Substitutions in a helical minibinder against a Bacillota DUF3243 domain-containing protein

The site on this DUF3243 domain-containing protein from Bacillota posed a problem of mixed chemistry. Its helices present aliphatic and aromatic side chains among polar and charged ones, so a binder has to cover oily surface without leaving polar groups buried and unpaired. No binding was measured; all structures and effects described here were computed.

Target sequence: MNTSHITEGLDPRKAALINNFANIAKGKGSDEMLPLLLAVSNKAKKEGISFTQDETNAIINILRDDMNPEQQGKLDLFMQMLKNA

Starting binder, 92 residues: SEKIIKFLKKILKIFIKIFEAILEGEERAAKKNGKESKEDKEAYKDFKKEVKYFKKQRKESKDEKKLKELVKEAKKDLRNIFPLLLISKIIQ

This is the structural model for those sequences.
């Protein structure tokens, strides 16, 4: 997966976090991904890195294109819940 | 108002359930692999403490302002976690 279109326009620190996550995640099974996810998220929190709602929406919209209609529907409902919260 | 408090607690419950699923997945991965780095253990410990705090406040708080702040905090955590989670699913 090429992450350049996902990270375009992001703060360099945020782009680096996504690229590092994606690069390390290559070739890992699902059992290995959750520890990586928590470690990257904890590092971001410690460094004061936080994605805005607009940034999260932009990333999710890009990833949405790789989903089937059922997955897209579930994602849209989840994003609506986050927006309304 | 009591209606708003119930609504905020309902929203916070949904976020807590998502966070608990992440913690359970980490626990399964740790048992299967048997090895975790110091950074992985620290991240798990910190996140588990935070989720415990959300659960306690959801049950005990009657303060609308406090619950709004907790929902904002949970939403901020999820905004950082969810894009990475989606990326991991697509890479798989």
């Amino acid at each position: 997966m090429n992450t350049s279109h996902i990270t375009e326009g992001l703060d360099p620190r945020k782009a680096a976090l996504i690229n590092n996550f994606a690069n390390i995640a290559k070739g890992k099974g699902s059992d290995e991904m959750l520890p990586l996810l928590l470690a990257v998220s904890n590092k971001a929190k410690k460094e004061g890195i936080s994605f805005t709602q607009d940034e999260t929406n932009a990333i999710i919209n890009i990833l949405r294109d790789d989903m089937n209609p059922e997955q897209q529907g579930k994602l849209d409902l989840f994003m609506q819940m986050l927006k309304n919260a | 108002s009591e209606k708003i408090i119930k609504f905020l607690k309902k929203i916070l419950k949904i976020f807590i359930k998502i966070f608990e699923a992440i913690l359970e997945g980490e626990e399964r991965a740790a048992k299967k692999n048997g090895k975790e780095s110091k950074e992985d253990k620290e991240a798990y410990k910190d996140f588990k403490k935070e989720v415990k705090y959300f659960k306690k406040q959801r049950k005990e708080s009657k303060d609308e302002k406090k619950l709004k702040e907790l929902v904002k905090e949970a939403k901020k955590d999820l905004r950082n976690i969810f894009p990475l989670l989606l990326i991991s699913k697509i890479i798989q």

Each round made substitutions in the baseline, the best binder up to that point, and compared the variant with it. The starting binder had no reliably predicted position on the target.

Round 1 combined A43Q+R79E+L86I, in binder helices 2 and 3, where no contacts could yet be assigned. The set was evaluated for its effect on binding, and the prediction was unfavorable. The variant also lacked a dependable pose, leaving the decline unexplained, and was discarded.

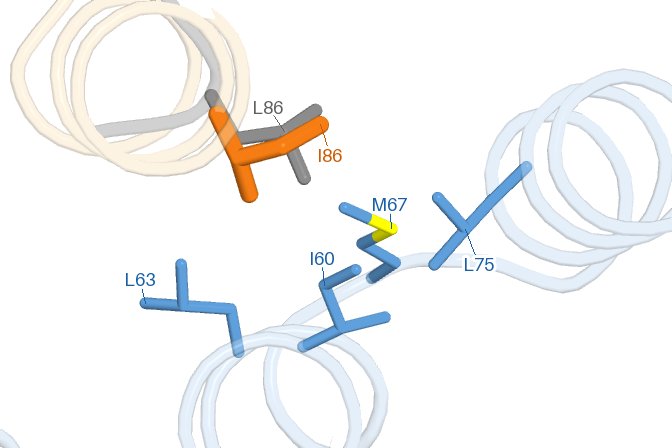
L86I with target I60, L63, M67 and L75; in close-ups the old side chain is gray, the new one orange and target residues blue. Dashes in these pictures mark polar contacts in a single prediction; some don't hold up in repeat predictions, and the text doesn't count them.

Round 2 introduced F82Y in helix 3, again with no known contacts. The computed call was that binding stayed flat. The added hydroxyl did not settle the binder's placement, and the baseline stood.

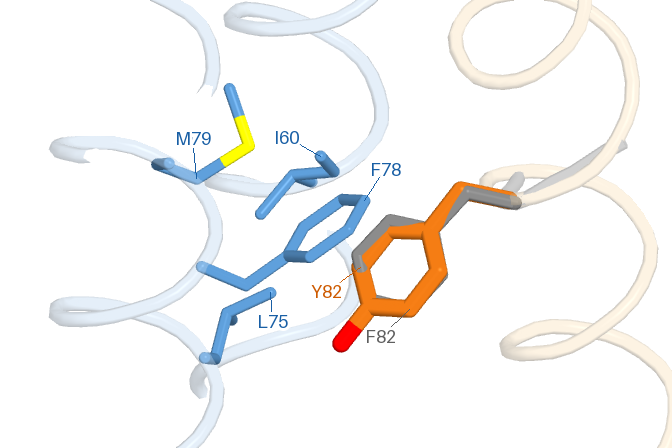
F82Y with target I60, L75, F78 and M79.

Round 3 made E26D+L78G+Q92L, in helix 1, helix 3 and the tail of the still unplaced binder. The variant was expected to bind less tightly than the baseline and was dropped. Its pose remained uncertain. Glycine may have loosened helix 3, but that effect was not isolated.

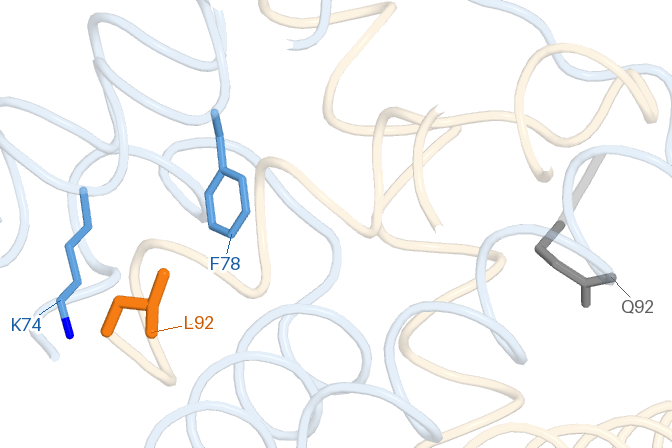
Q92L with target K74 and F78, the old binder laid onto the new pose.

Round 4 placed L78K+F82M+I87P in helix 3, whose partners remained undefined. According to the model, the set decreased binding, and it was rejected. No trustworthy pose emerged; a helix-breaking proline and the exchange of leucine for a charge were both plausible liabilities.

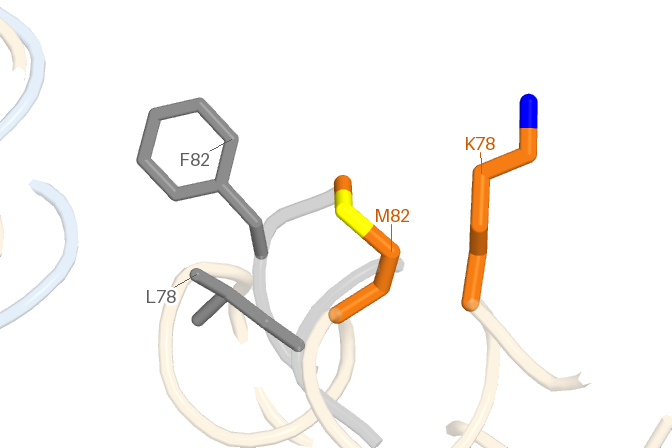
F82M and L78K, the old binder laid onto the new pose, with no target residue near enough to draw.

Round 5 tested E26F, at a helix 1 glutamate with no assignable partner. Its effect on binding was predicted to be favorable, and it entered the baseline. The binder now had a defined pose, with its F26 resting on target P35 and L38. An aromatic ring probably covered this nonpolar patch better than a carboxylate could.

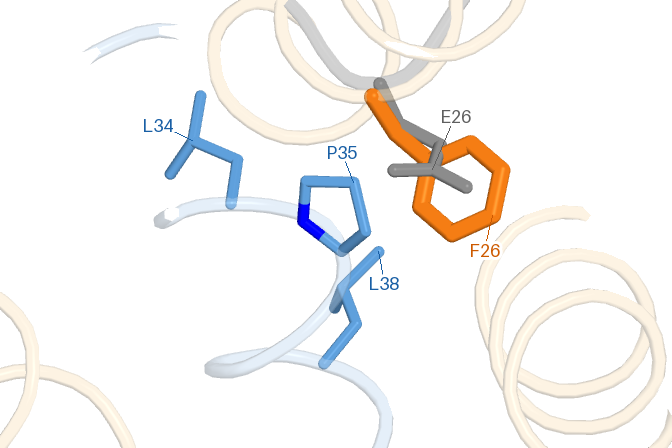
E26F with target L34, P35 and L38.

Round 6 made I81P in helix 3, where the isoleucine grazed target L37 and S41. Predicted binding was sharply down, and the variant was discarded. The pose became uncertain again. Since the original contacts were light, the likelier cause was distortion of the helix by proline, which lacks a backbone hydrogen-bond donor.

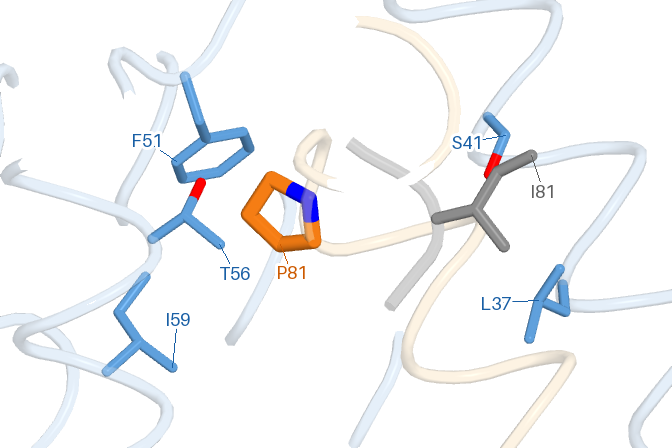
I81P with target L37, S41, F51, T56 and I59, the variant laid onto the earlier design's pose.

Round 7 introduced A43L in helix 2, whose alanine lay against target L38, A39 and N42. The variant was expected to bind more weakly than the baseline and was not kept. It could no longer be placed reliably, suggesting that the helices approached too closely here to admit leucine.

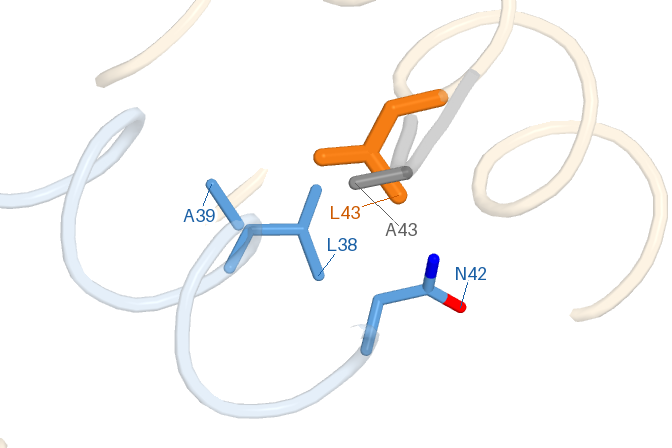
A43L with target L38, A39 and N42.

Round 8 combined I18L+P83V+L85M. Binder I18, in helix 1, touched target F78, while in helix 3, P83 met target T56 and L85 met target L37. According to the model, the set greatly increased binding, and all three were carried forward. Binder V83 reached target F51, T56 and I59, whereas L18 only brushed target M81 and M85 only brushed target L37. Elsewhere, binder N33 and D46 gained hydrogen bonds to the target's D31 backbone and N42, respectively, although some helix 3 contacts were lost. Replacing proline may have regularized that helix while adding nonpolar packing, but no variant separated the three contributions.

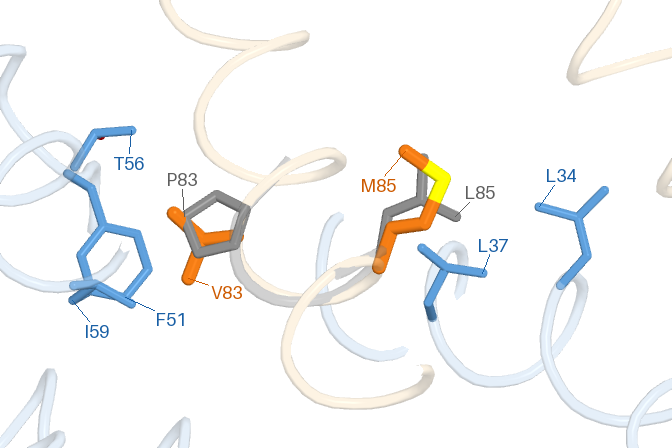
P83V and L85M with target L34, L37, F51, T56 and I59.

Round 9 made I22R+A29V+K32R along helix 1. Binder I22 lightly touched target L34 and L38, A29 sat on target P35, and K32 leaned on target D31. The predicted effect on binding was unfavorable, so the baseline was retained. Binder R32 formed a salt bridge with target D31 and V29 contacted target D31 and P35, but binder N33 lost its hydrogen bond. Binder R22 kept the same faint contacts, and its charge beside two leucines may have outweighed the gains.

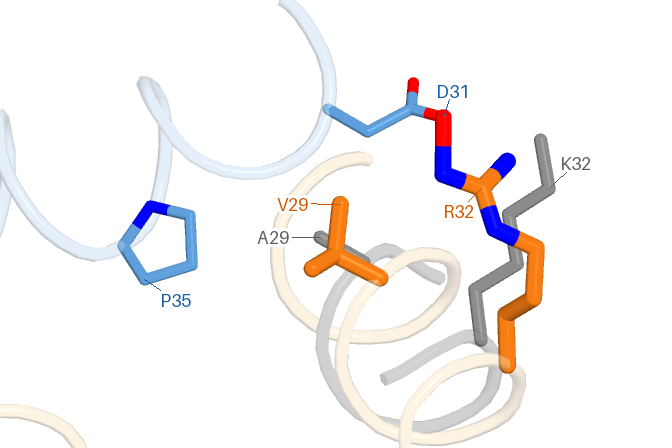
A29V and K32R with target D31 and P35.

Round 10 tested I87M in helix 3, where isoleucine nestled against target I18 and F21. The computed call put binding far down, and the substitution was rejected. Methionine kept both partners and added target I6, while binder L84 lost target L37. The contacts hardly explained so large a drop; a flexible chain may have fitted less well than a compact, branched one.

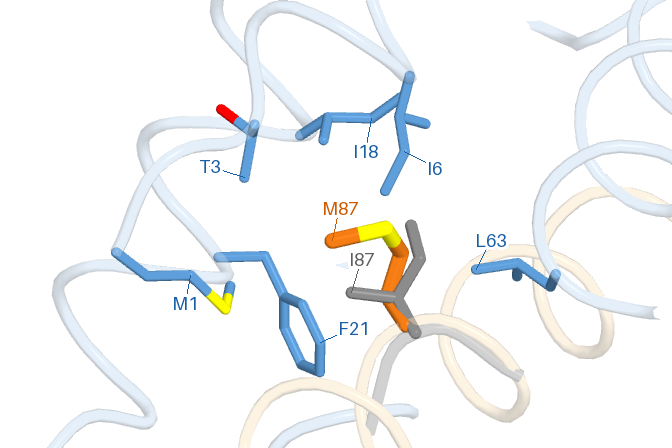
I87M with target M1, T3, I6, I18, F21 and L63.

Round 11 placed E73G+F82L+L84F in helix 3. Binder E73 formed a salt bridge with target K45, F82 contacted target I60, L75, F78 and M79, and L84 contacted target F21, L37, V40 and S41. The variant was expected to bind more tightly and became the baseline. Binder G73 had no steady partner and L82 kept only target L75 and F78, but F84 spread across target L17, I18, F21, V40, S41 and F51. Binder D77 also packed against target K45. Fuller occupation of the hydrophobic pocket at binder position 84 was a plausible reason, though the gain belonged to the set.

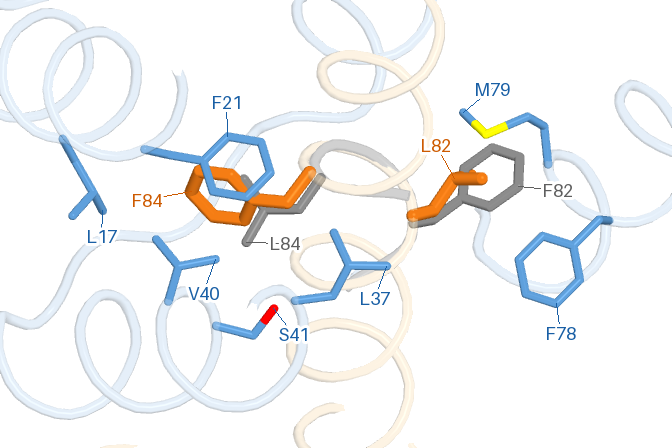
L84F and F82L with target L17, F21, L37, V40 and S41, as well as F78 and M79.

Round 12 made F84E, replacing the ring in that pocket around target F21 and F51. According to the model, binding decreased steeply, and phenylalanine stayed. Glutamate hydrogen-bonded to the side chain and backbone of target S41 and touched target F21, L37 and V40, but no longer reached target L17, I18 or F51. The hydrogen bonds probably could not repay the lost packing and the cost of burying a charge.

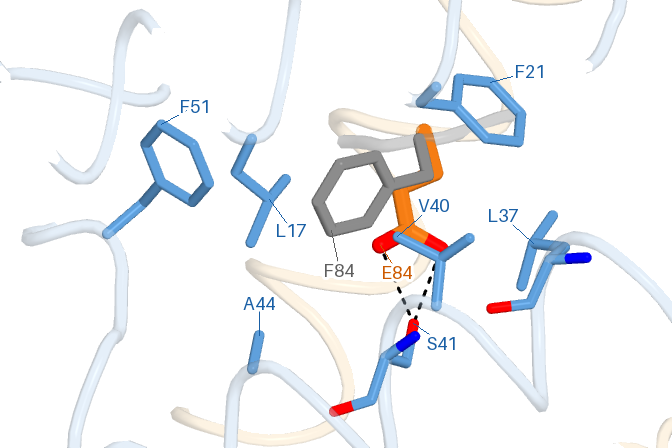
F84E with target L17, F21, L37, V40, S41, A44 and F51.

Round 13 introduced E39W in helix 2, where glutamate just reached target A39. The effect on binding was computed to be unfavorable, and the variant was set aside. Tryptophan lay across target A39, V40 and K43, but binder D46 and R79 lost their packing against target N42 and Q53, respectively. Its bulk may have nudged the binder away from more useful contacts.

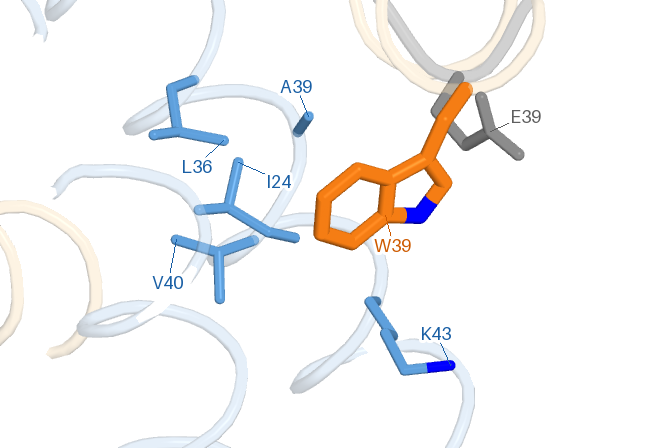
E39W with target I24, L36, A39, V40 and K43.

Round 14 repeated I87M on the newer baseline, in which the isoleucine touched target I6, I18 and F21. Predicted binding was again far down, and isoleucine was retained. This time methionine lost target I6, and binder contacts with target M81 and N42 lapsed despite gains at target S50 and I59. A large penalty in both backgrounds suggested that shape mattered here beyond hydrophobicity alone.

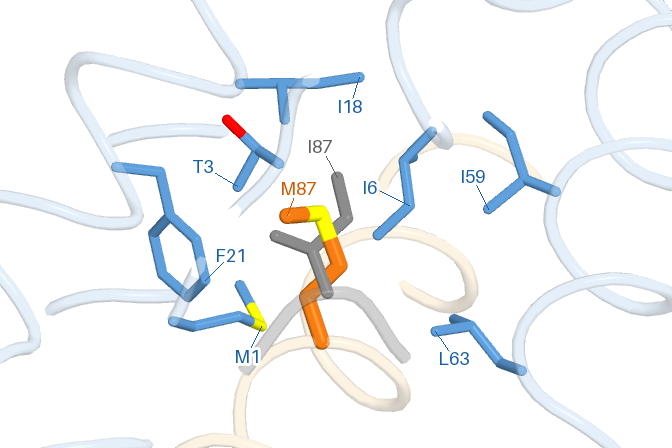
I87M with target M1, T3, I6, I18, F21, I59 and L63.

Round 15 tested D77Y in helix 3, whose aspartate formed a salt bridge with target K45. The variant was expected to bind less tightly than the baseline and was dropped. Tyrosine lay against target S41 and K45, and binder F84 lost touch with target S41. The ring apparently did not make up for the missing charge pair.

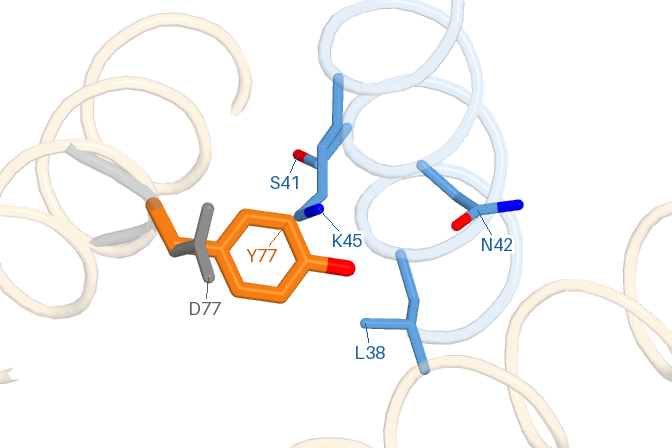
D77Y with target L38, S41, N42 and K45.

Round 16 made E42Q in helix 2, at a glutamate paired with target K46. According to the model, binding was essentially unaffected, and the baseline stood. Glutamine only skimmed target N42 and K46. The lost salt bridge seemed to be worth little, perhaps because water already screened it.

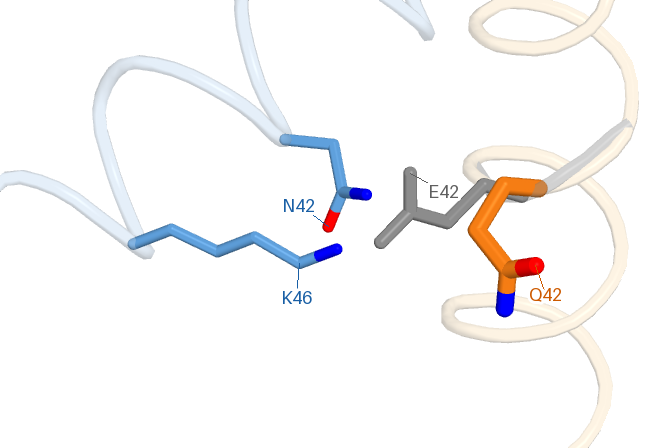
E42Q with target N42 and K46.

Round 17 introduced D40E in helix 2, where aspartate rested on target P35. The predicted effect on binding was favorable, and the substitution was adopted. Glutamate reached both P35 and L36 of the target, and binder E36, I81 and V83 gained target P35, L38 and I59, respectively, while binder K75 and L78 each lost a contact. The extra methylene probably added packing at unchanged charge, and glutamate also suits helices better.

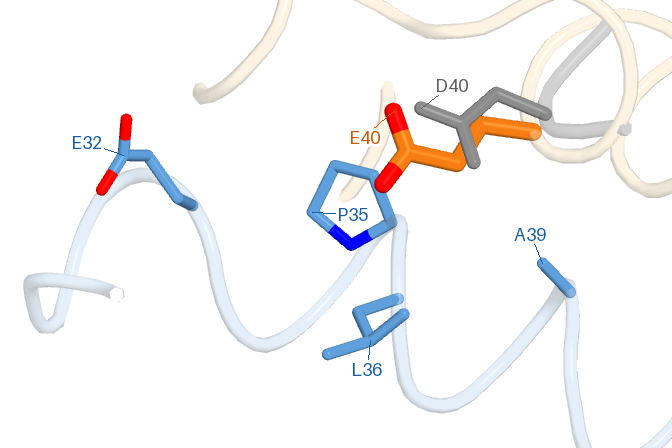
D40E with target E32, P35, L36 and A39.

Round 18 made L86A in helix 3, where leucine packed against target I59, I60 and L63. The computed call left binding about flat, and leucine was kept. Alanine made only glancing contact with the same residues. Gains and losses elsewhere did not clearly explain this tolerance.

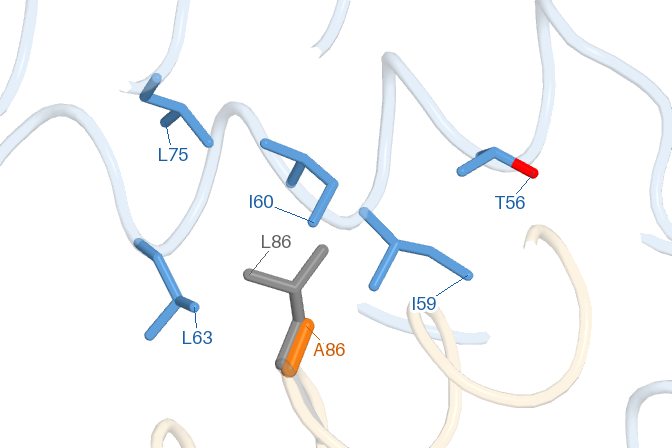
L86A with target T56, I59, I60, L63 and L75.

Round 19 tested I91V at the end of helix 3, where isoleucine touched target A22. The variant was expected to bind about as well as the baseline, which remained in place. Valine contacted target A22 and A25, suggesting that either branched side chain could cover this surface.

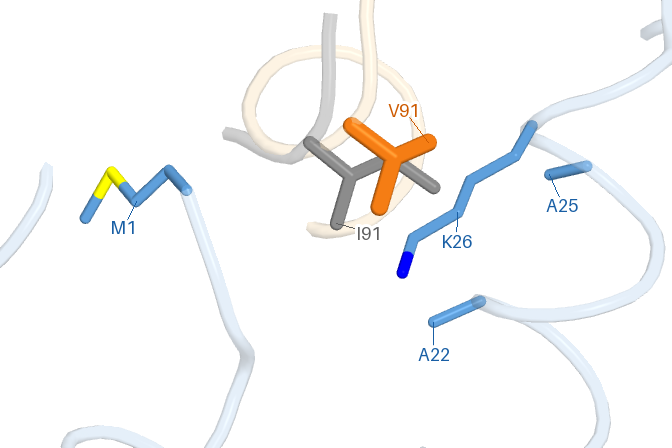
I91V with target M1, A22, A25 and K26.

The best design overall was that of round 17, carrying I18L+E26F+D40E+E73G+F82L+P83V+L84F+L85M. It had a confidently modelled interface and was predicted to bind far better than the start.

Final binder: SEKIIKFLKKILKIFIKLFEAILEGFERAAKKNGKESKEEKEAYKDFKKEVKYFKKQRKESKDEKKLKELVKGAKKDLRNILVFMLISKIIQ

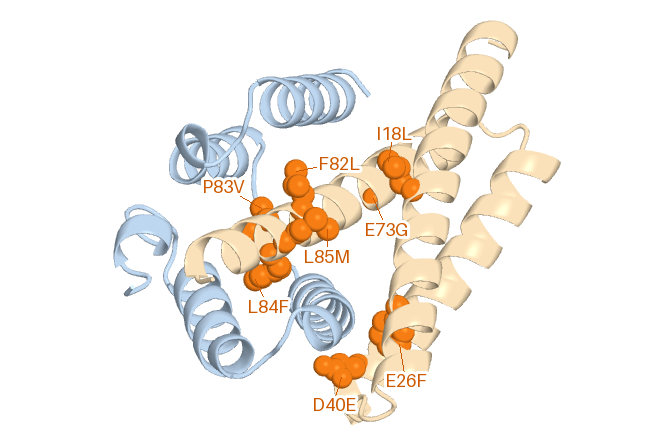
The final complex, with the target pale blue, the binder pale orange and side chains that differ from the start as orange spheres.

The predictions favored an uninterrupted helix 3 presenting a nonpolar face to this target. Binder position 84 called for a large hydrophobe, with phenylalanine filling the pocket around target L17, I18, F21 and F51, and position 87 favored isoleucine against target I6, I18 and F21. Binder V83 and L82 extended this face, though neither substitution was tested alone, and positions 86 and 91 tolerated smaller side chains.

Around target P35 to N42, the predictions favored an aromatic ring at binder position 26, glutamate at 40 and a small residue at 43. An acid at binder position 77 suited target K45, whereas the charge at 42 was dispensable. They argued against proline at binder position 81, charge at 84, methionine at 87 and added bulk at 39 or 43, even when such changes brought new contacts.